The target was a secreted protein, or possibly one domain of it: MTTTPPVGVYAVDTRSGRVGIVMGHEGPYVQMRPFGGGREWDAEPGDVRHATPSERLSAATAYTNARSRGEVP

The starting binder was a nanobody, numbered here sequentially along its chain: QVQLQESGGGLVQAGGSLRLSCVASGRISEDDTMVWFRQAPGKERKFVAAILEGATLYAESVKGRFTISRDNAKNTVHLQMNSLKPEDTAVYYCHSINLYLGRDYWGKGTQVTVSS

Structure prediction before any mutation:
């Protein structure tokens, strides 16, 4: 199966290297949300893959560190 | 609601070891990221270690000395702290975060004091 990751899972946009949560498959793109919320971005379906636990952990840790320094809510 | 309770802190001589525990009293998803932070007096809270589904990540200052682990059956996360240094002195906080569900929780902290 070559399907893109479903809504609600952590995924990587392989063009940018960004980790996010799949929010939707609207139109020709996959809607991705960054850790901690904020502005969603569109990714090409062929550029989206499941994030590994290590990638999810690294992204969550980066967000949590920023939060502890008052840089995000 | 989830409540996090840390334990295992105390006073220890440099070079010694402590094992911290964080027990969750509610339901925690295995998809939650569990994190240890520490805060020295007058300083910002700093990342120590994190675990998600067996993957672990450590602050550079503790790599090789601290080990994070998780016992899902007991809803418990541990931090094994070896080769302790006075600079490890801090209040250690347990933190649970699941950004998809919009949930995060903090423990009340446990004091670790390392004497030289």
């Amino acid at each position: 199966m070559t399907t893109t990751p479903p809504v609600g899972v952590y995924a990587v946009d392989t063009r940018s290297g960004r980790v996010g949560i799949v929010m939707g498959h609207e139109g020709p793109y996959v809607q991705m949300r960054p850790f901690g919320g904020g502005r969603e971005w569109d990714a090409e379906p062929g550029d989206v893959r499941h994030a590994t636990p290590s990638e999810r952990l690294s992204a969550a840790t980066a967000y949590t560190n920023a939060r502890s320094r008052g840089e995000v809510p | 609601q989830v409540q996090l309770q840390e334990s295992g802190g105390g006073l220890v001589q440099a070079g010694g070891s402590l094992r911290l525990s964080c027990v969750a009293s509610g339901r925690i998803s295995e998809d939650d990221t569990m994190v240890w932070f520490r805060q020295a007096p007058g300083k910002e809270r700093k990342f120590v270690a994190a675990i998600l589904e067996g993957a672990t990540l450590y602050a550079e200052s503790v790599k090789g000395r601290f080990t994070i682990s998780r016992d899902n059956a007991k809803n418990t996360v541990h931090l094994q702290m070896n080769s302790l240094k006075p600079e490890d002195t801090a209040v250690y906080y347990c933190h649970s975060i699941n950004l998809y569900l919009g949930r995060d929780y903090w423990g009340k902290g446990t004091q670790v004091t390392v004497s030289s």

Every structure and every change in binding was predicted by computation rather than measured.

The first variant paired I97V with L99F in the binder's CDR3. I97 rested on the target's Y63, and L99 on its F35, G36 and Y63. The prediction was essentially flat binding, so the starting design remained the parent sequence. V97 only grazed target T64, while F99 kept the leucine's partners and added target A60. A small loss and a small gain in packing may have cancelled.

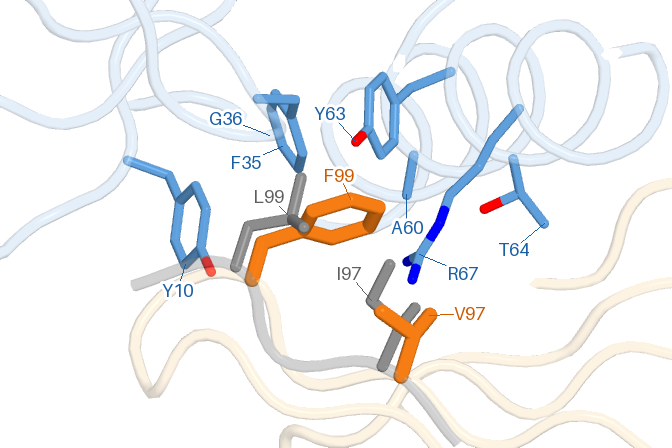
I97V and L99F near target F35, A60, Y63 and T64, with old side chains in gray, new ones in orange and target residues in blue. Here and below, any dashes link polar atoms that lie close in one sampled model; a bond that most other predictions lack is treated as absent in the text.

In CDR2, I51V and L57Y replaced an isoleucine that brushed the target's L57 and a leucine that lay against target L57 and T61. The modelling suggested poorer binding, and the pair was dropped. No reliable pose emerged, so crowding of the target helix by the tyrosine was only a guess.

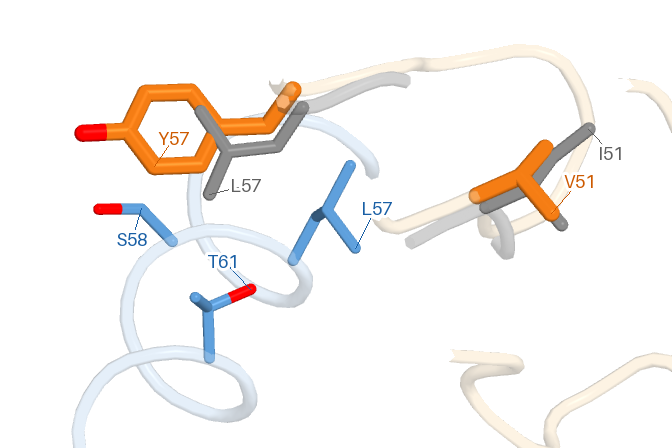
L57Y and I51V beside target L57, S58 and T61.

T33Q changed a CDR1 residue that sat against target A60, and G102I a CDR3 glycine with no lasting contact. This variant was predicted to be better able to bind, and it became the parent sequence. Q33 met target L57 and hydrogen-bonded to T61, I102 settled on target R33 and G36, and binder L99 picked up target Y10 and A60. Both longer side chains plausibly reached unused surface, though their contributions could not be separated.

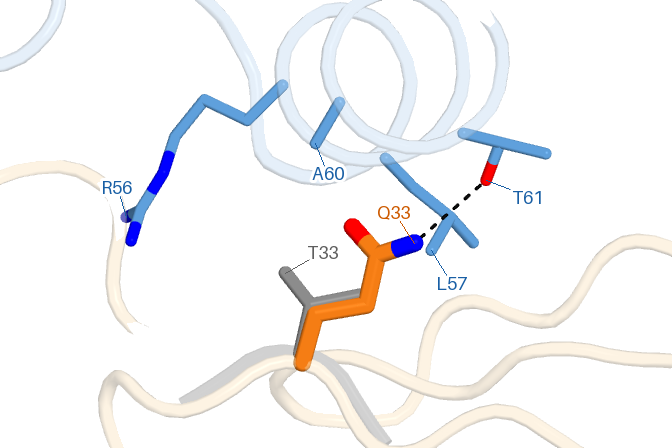
T33Q with target R56, L57, A60 and T61.

Next came L99Y with D104T. Binder L99 now touched target Y10, F35, A60 and Y63 and made a backbone hydrogen bond to R33, while binder D104 formed a salt bridge with target R67. This form was modelled as gripping less tightly and was set aside. Its placement was uncertain, leaving both the bulky, more polar ring and the lost charge as suspects.

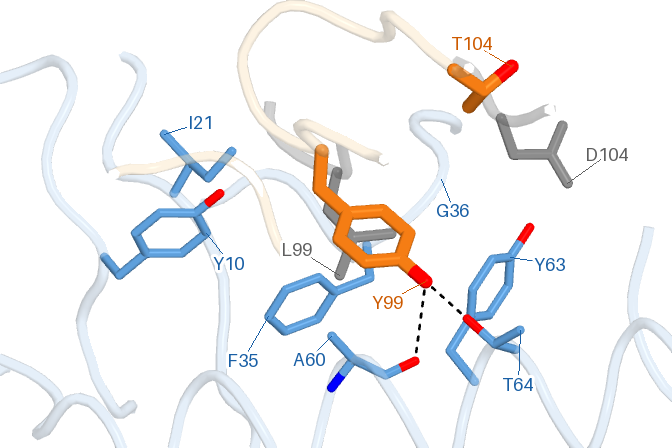
L99Y and D104T, with target Y10, F35, A60 and Y63.

L99F returned at that same site alongside Q33V, which replaced the glutamine contacting target L57 and T61. Had these mutations been adopted, the target would have been held about equally tightly, by prediction, so the parent sequence stood. F99 reproduced the leucine's contacts, and V33 lay on target A60. Binder A50 gained target L57, while binder I102 lost target G36. The glutamine's hydrogen bond seemed dispensable here, perhaps offset by other packing.

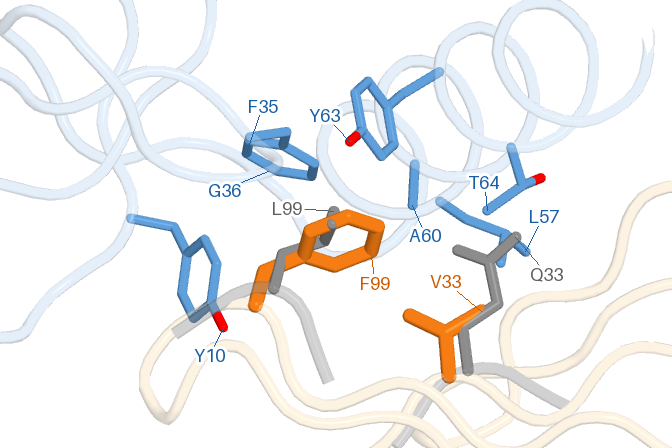
L99F and Q33V among target Y10, F35, L57, A60 and Y63.

E53S and L101G altered a CDR2 glutamate salt-bridged to target R56 and a CDR3 leucine without a regular partner. When they were introduced, the computed complex was far weaker, and neither was kept. There was no trustworthy pose to inspect. Serine cannot replace the charge, and glycine may have loosened the loop, so either could have mattered.

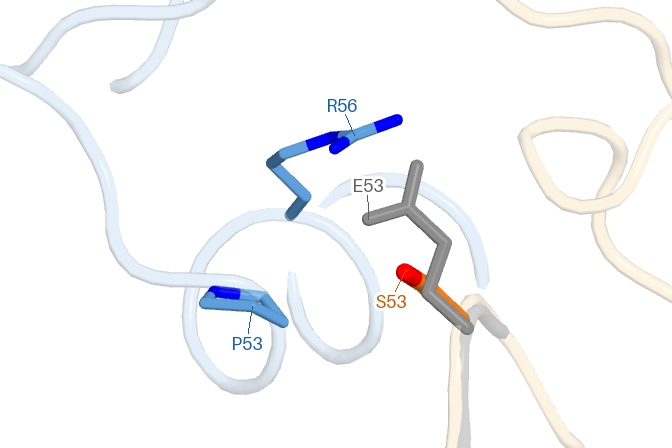
E53S beside target P53 and R56.

A55V enlarged a CDR2 alanine resting on target P53, and L99Y again replaced the leucine among target Y10, F35, A60 and Y63. The call was that predicted binding went down, and the parent sequence stayed. The geometry was unresolved, but tyrosine at 99 had now appeared in two losing variants and phenylalanine in two neutral ones. That hinted at a hydroxyl ill suited to this hydrophobic patch, although L99Y was never tested alone.

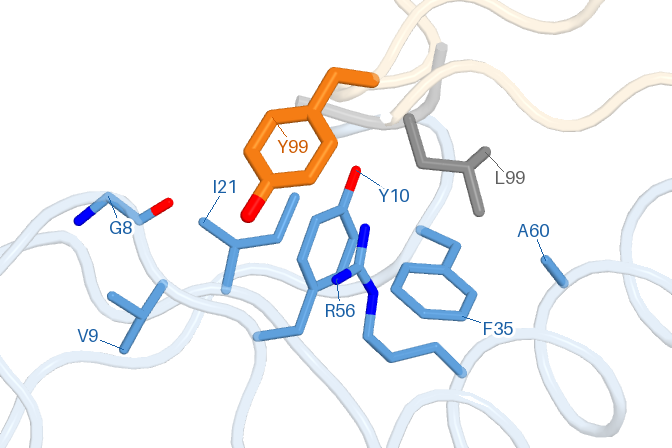
L99Y laid onto the earlier design's pose, with target Y10, I21, F35 and A60.

A50Q in CDR2 and I97G in CDR3 changed residues with only glancing contacts, A50 to target L57 and T61, and I97 to target Y63 and T64. The calculation suggested much poorer binding, and the variant was discarded. No dependable contacts were available to explain it. Glutamine may have lacked room, or glycine may have left CDR3 without support.

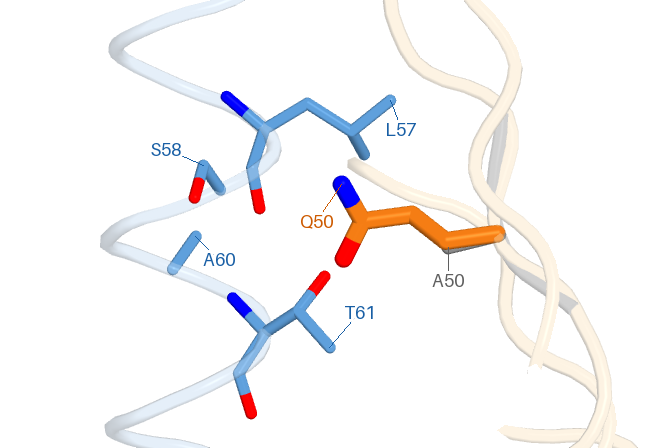
A50Q laid onto the earlier design's pose, near target L57, S58, A60 and T61.

E53W replaced the binder's partner for target R56, while H95T replaced a histidine at the base of CDR3 that skimmed target T64. The variant was expected to be far less able to bind and was not retained. It could not be placed with confidence, but a second loss involving E53 was consistent with the salt bridge being important.

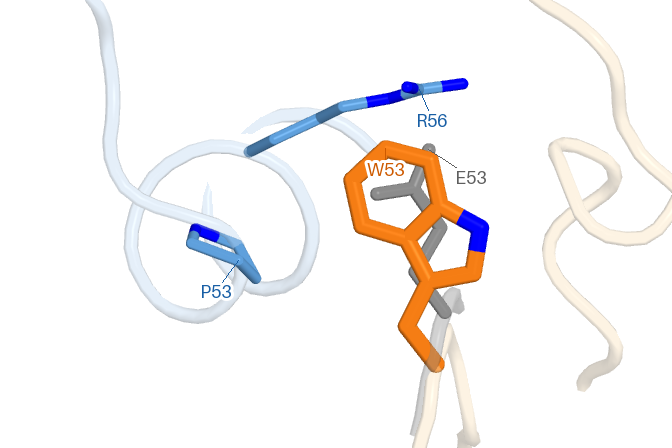
E53W with target P53 and R56.

I97T and Y100T put two threonines into CDR3. I97 lightly touched target Y63 and T64, whereas Y100 lay on target G8 and I21 and made backbone hydrogen bonds to Y10 and R33. This form gripped far less tightly in the prediction and was rejected. With no settled pose, I could only infer that small, polar side chains covered these nonpolar surfaces poorly.

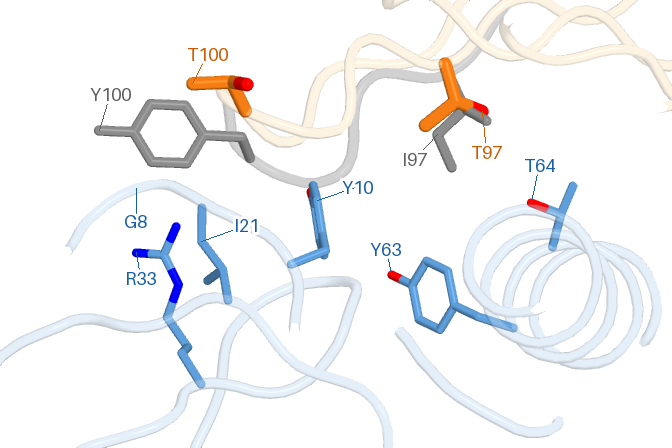
Y100T and I97T, with target G8, Y10, I21, Y63 and T64.

I102E and D104E changed the binder isoleucine lying on target R33 and G36 and the aspartate paired with target R67. If adopted, they were predicted to leave the target more weakly held, so the parent sequence was kept. E102 formed a salt bridge with target R33 and E104 preserved the one to R67, but binder Y100 lost its backbone hydrogen bond to target Y10. The extra ion pair apparently did not repay the lost packing and backbone bonding.

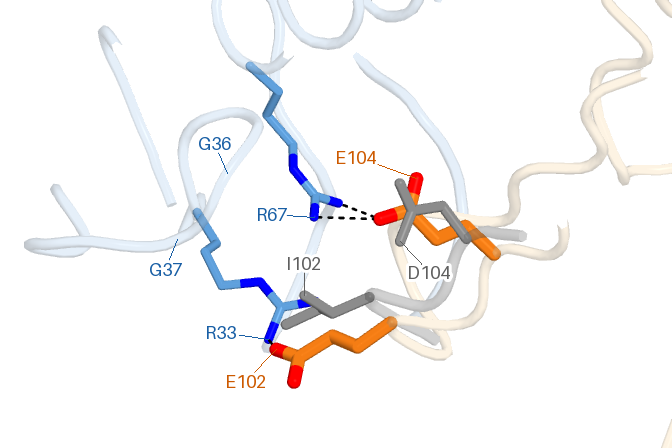
I102E and D104E near target R33, G36 and R67.

L57E was then combined with I97L. The binder's L57 lay against target L57 and T61, and I97 still only brushed target Y63 and T64. With both introduced, the modelled complex was far tighter, and this became the parent sequence. E57 touched target L57 and S58 and hydrogen-bonded to T61, while L97 nestled against target F35 and Y63. Binder Q33 gained a hydrogen bond to target T64, and binder F37 and A55 reached target S68 and L57, respectively. In exchange, binder L99 lost target Y63 and its bond to R33, and binder Y100 lost target G8. Glutamate probably suited the helix's hydroxyl groups, and leucine's shape the aromatic patch, but neither mutation could take sole credit.

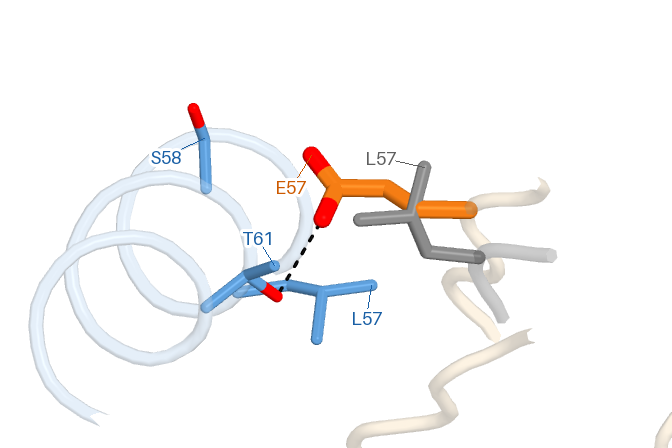
L57E against target L57, S58 and T61.

E53Y and H95K replaced the binder glutamate, which now touched target P53 as well as pairing with R56, and the histidine, now seated on target T64. The call was for sharply reduced predicted binding, and the pair was dropped. No pose was convincing. Losing the salt bridge again fitted the result, though a lysine charge at the interface could also have been costly.

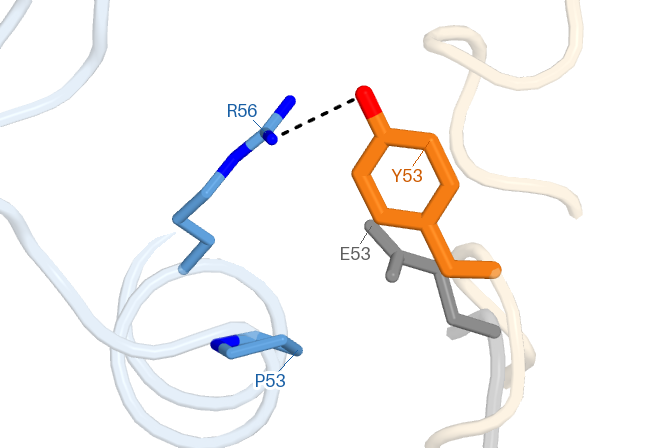
E53Y next to target P53 and R56.

L99I came with D104T. Binder L99 contacted target Y10, F35, R56 and A60, with a backbone hydrogen bond to Y10, and binder D104 paired with target R67. The modelling suggested better binding, and both mutations entered the parent sequence. I99 kept target Y10 and F35 and the backbone bond, and T104 leaned on target R67. Binder L97 gained target A60, while binder E57 lost target S58. These contacts did not readily explain the gain, but the salt bridge to R67 was evidently not essential.

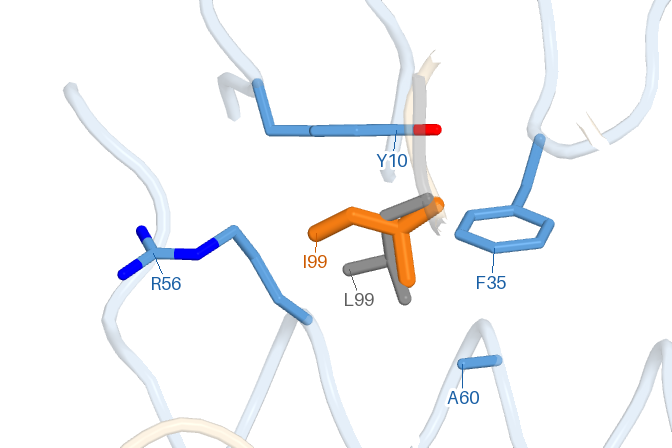
L99I among target Y10, F35, R56 and A60.

E53S and L101G were retried on this background, where binder E53 still paired with target R56 and L101 still lacked a steady contact. The variant was predicted to be less able to bind and was not kept. S53 merely grazed target P53, G101 made a main-chain hydrogen bond with target G36, and binder D31 took up target R56. Other hydrogen bonds appeared, but binder Q33, L97 and I99 lost packing on target L57, A60 and Y10, respectively. The new polar contacts seemed a poor trade.

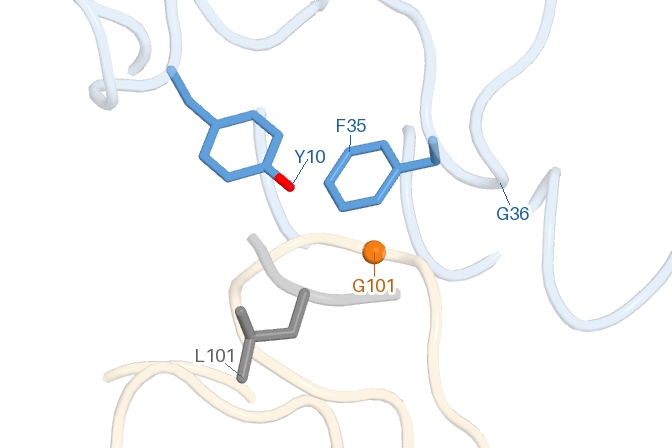
L101G near target Y10, F35 and G36, with the old binder laid onto the new pose.

A55V, at the binder alanine touching target P53 and L57, was paired with L101G at that same unengaged leucine. This form was computed to grip far less tightly and was discarded. V55 added target S54, G101 made backbone hydrogen bonds to target Y10 and G36, and binder D31 engaged target R56. However, binder L97 lost target A60, and binder I99 lost its packing on target Y10 and F35. All three variants containing L101G had fared worse, suggesting that the leucine helped shape CDR3, though its effect was never isolated.

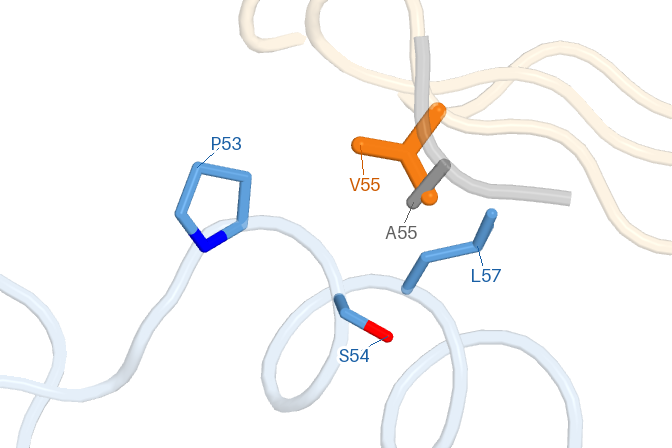
A55V beside target P53, S54 and L57.

The best design carried T33Q, L57E, I97L, L99I, G102I and D104T, and was predicted to bind far better than the start, with a confidently modelled interface: QVQLQESGGGLVQAGGSLRLSCVASGRISEDDQMVWFRQAPGKERKFVAAILEGATEYAESVKGRFTISRDNAKNTVHLQMNSLKPEDTAVYYCHSLNIYLIRTYWGKGTQVTVSS

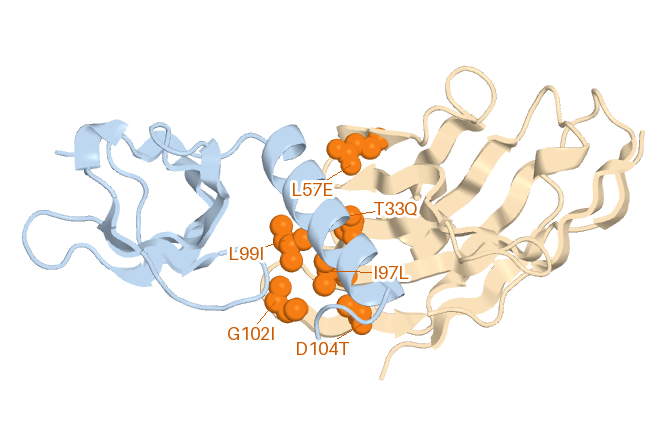
The whole final complex, with the target in pale blue, the binder in pale orange and side chains that differ from the start as orange spheres.

The predictions favored a binder that covered two surfaces. Along the target helix, they favored an acidic E53 opposite target R56, a small A55 at target P53, and L52 against target R56 and L57. Polar Q33 and E57 hydrogen-bonded to the helix's threonines, although valine was tolerated at 33 in one pairing. Binder F37, F47, H95 and W106 completed the packing around target T61, T64 and S68.

Over the target's Y10, I21, F35 and Y63, they favored a hydrophobic CDR3, with leucine at 97, isoleucine at 99 and 102, and tyrosine at 100, while position 104 needed no charge. Because mutations came in pairs, the cautions were inferences. The predictions disfavored variants that gave up E53, put glycine at 97 or 101, threonine at 97 and 100, tyrosine at 99 or valine at 55, or traded hydrophobic packing for extra polar contacts.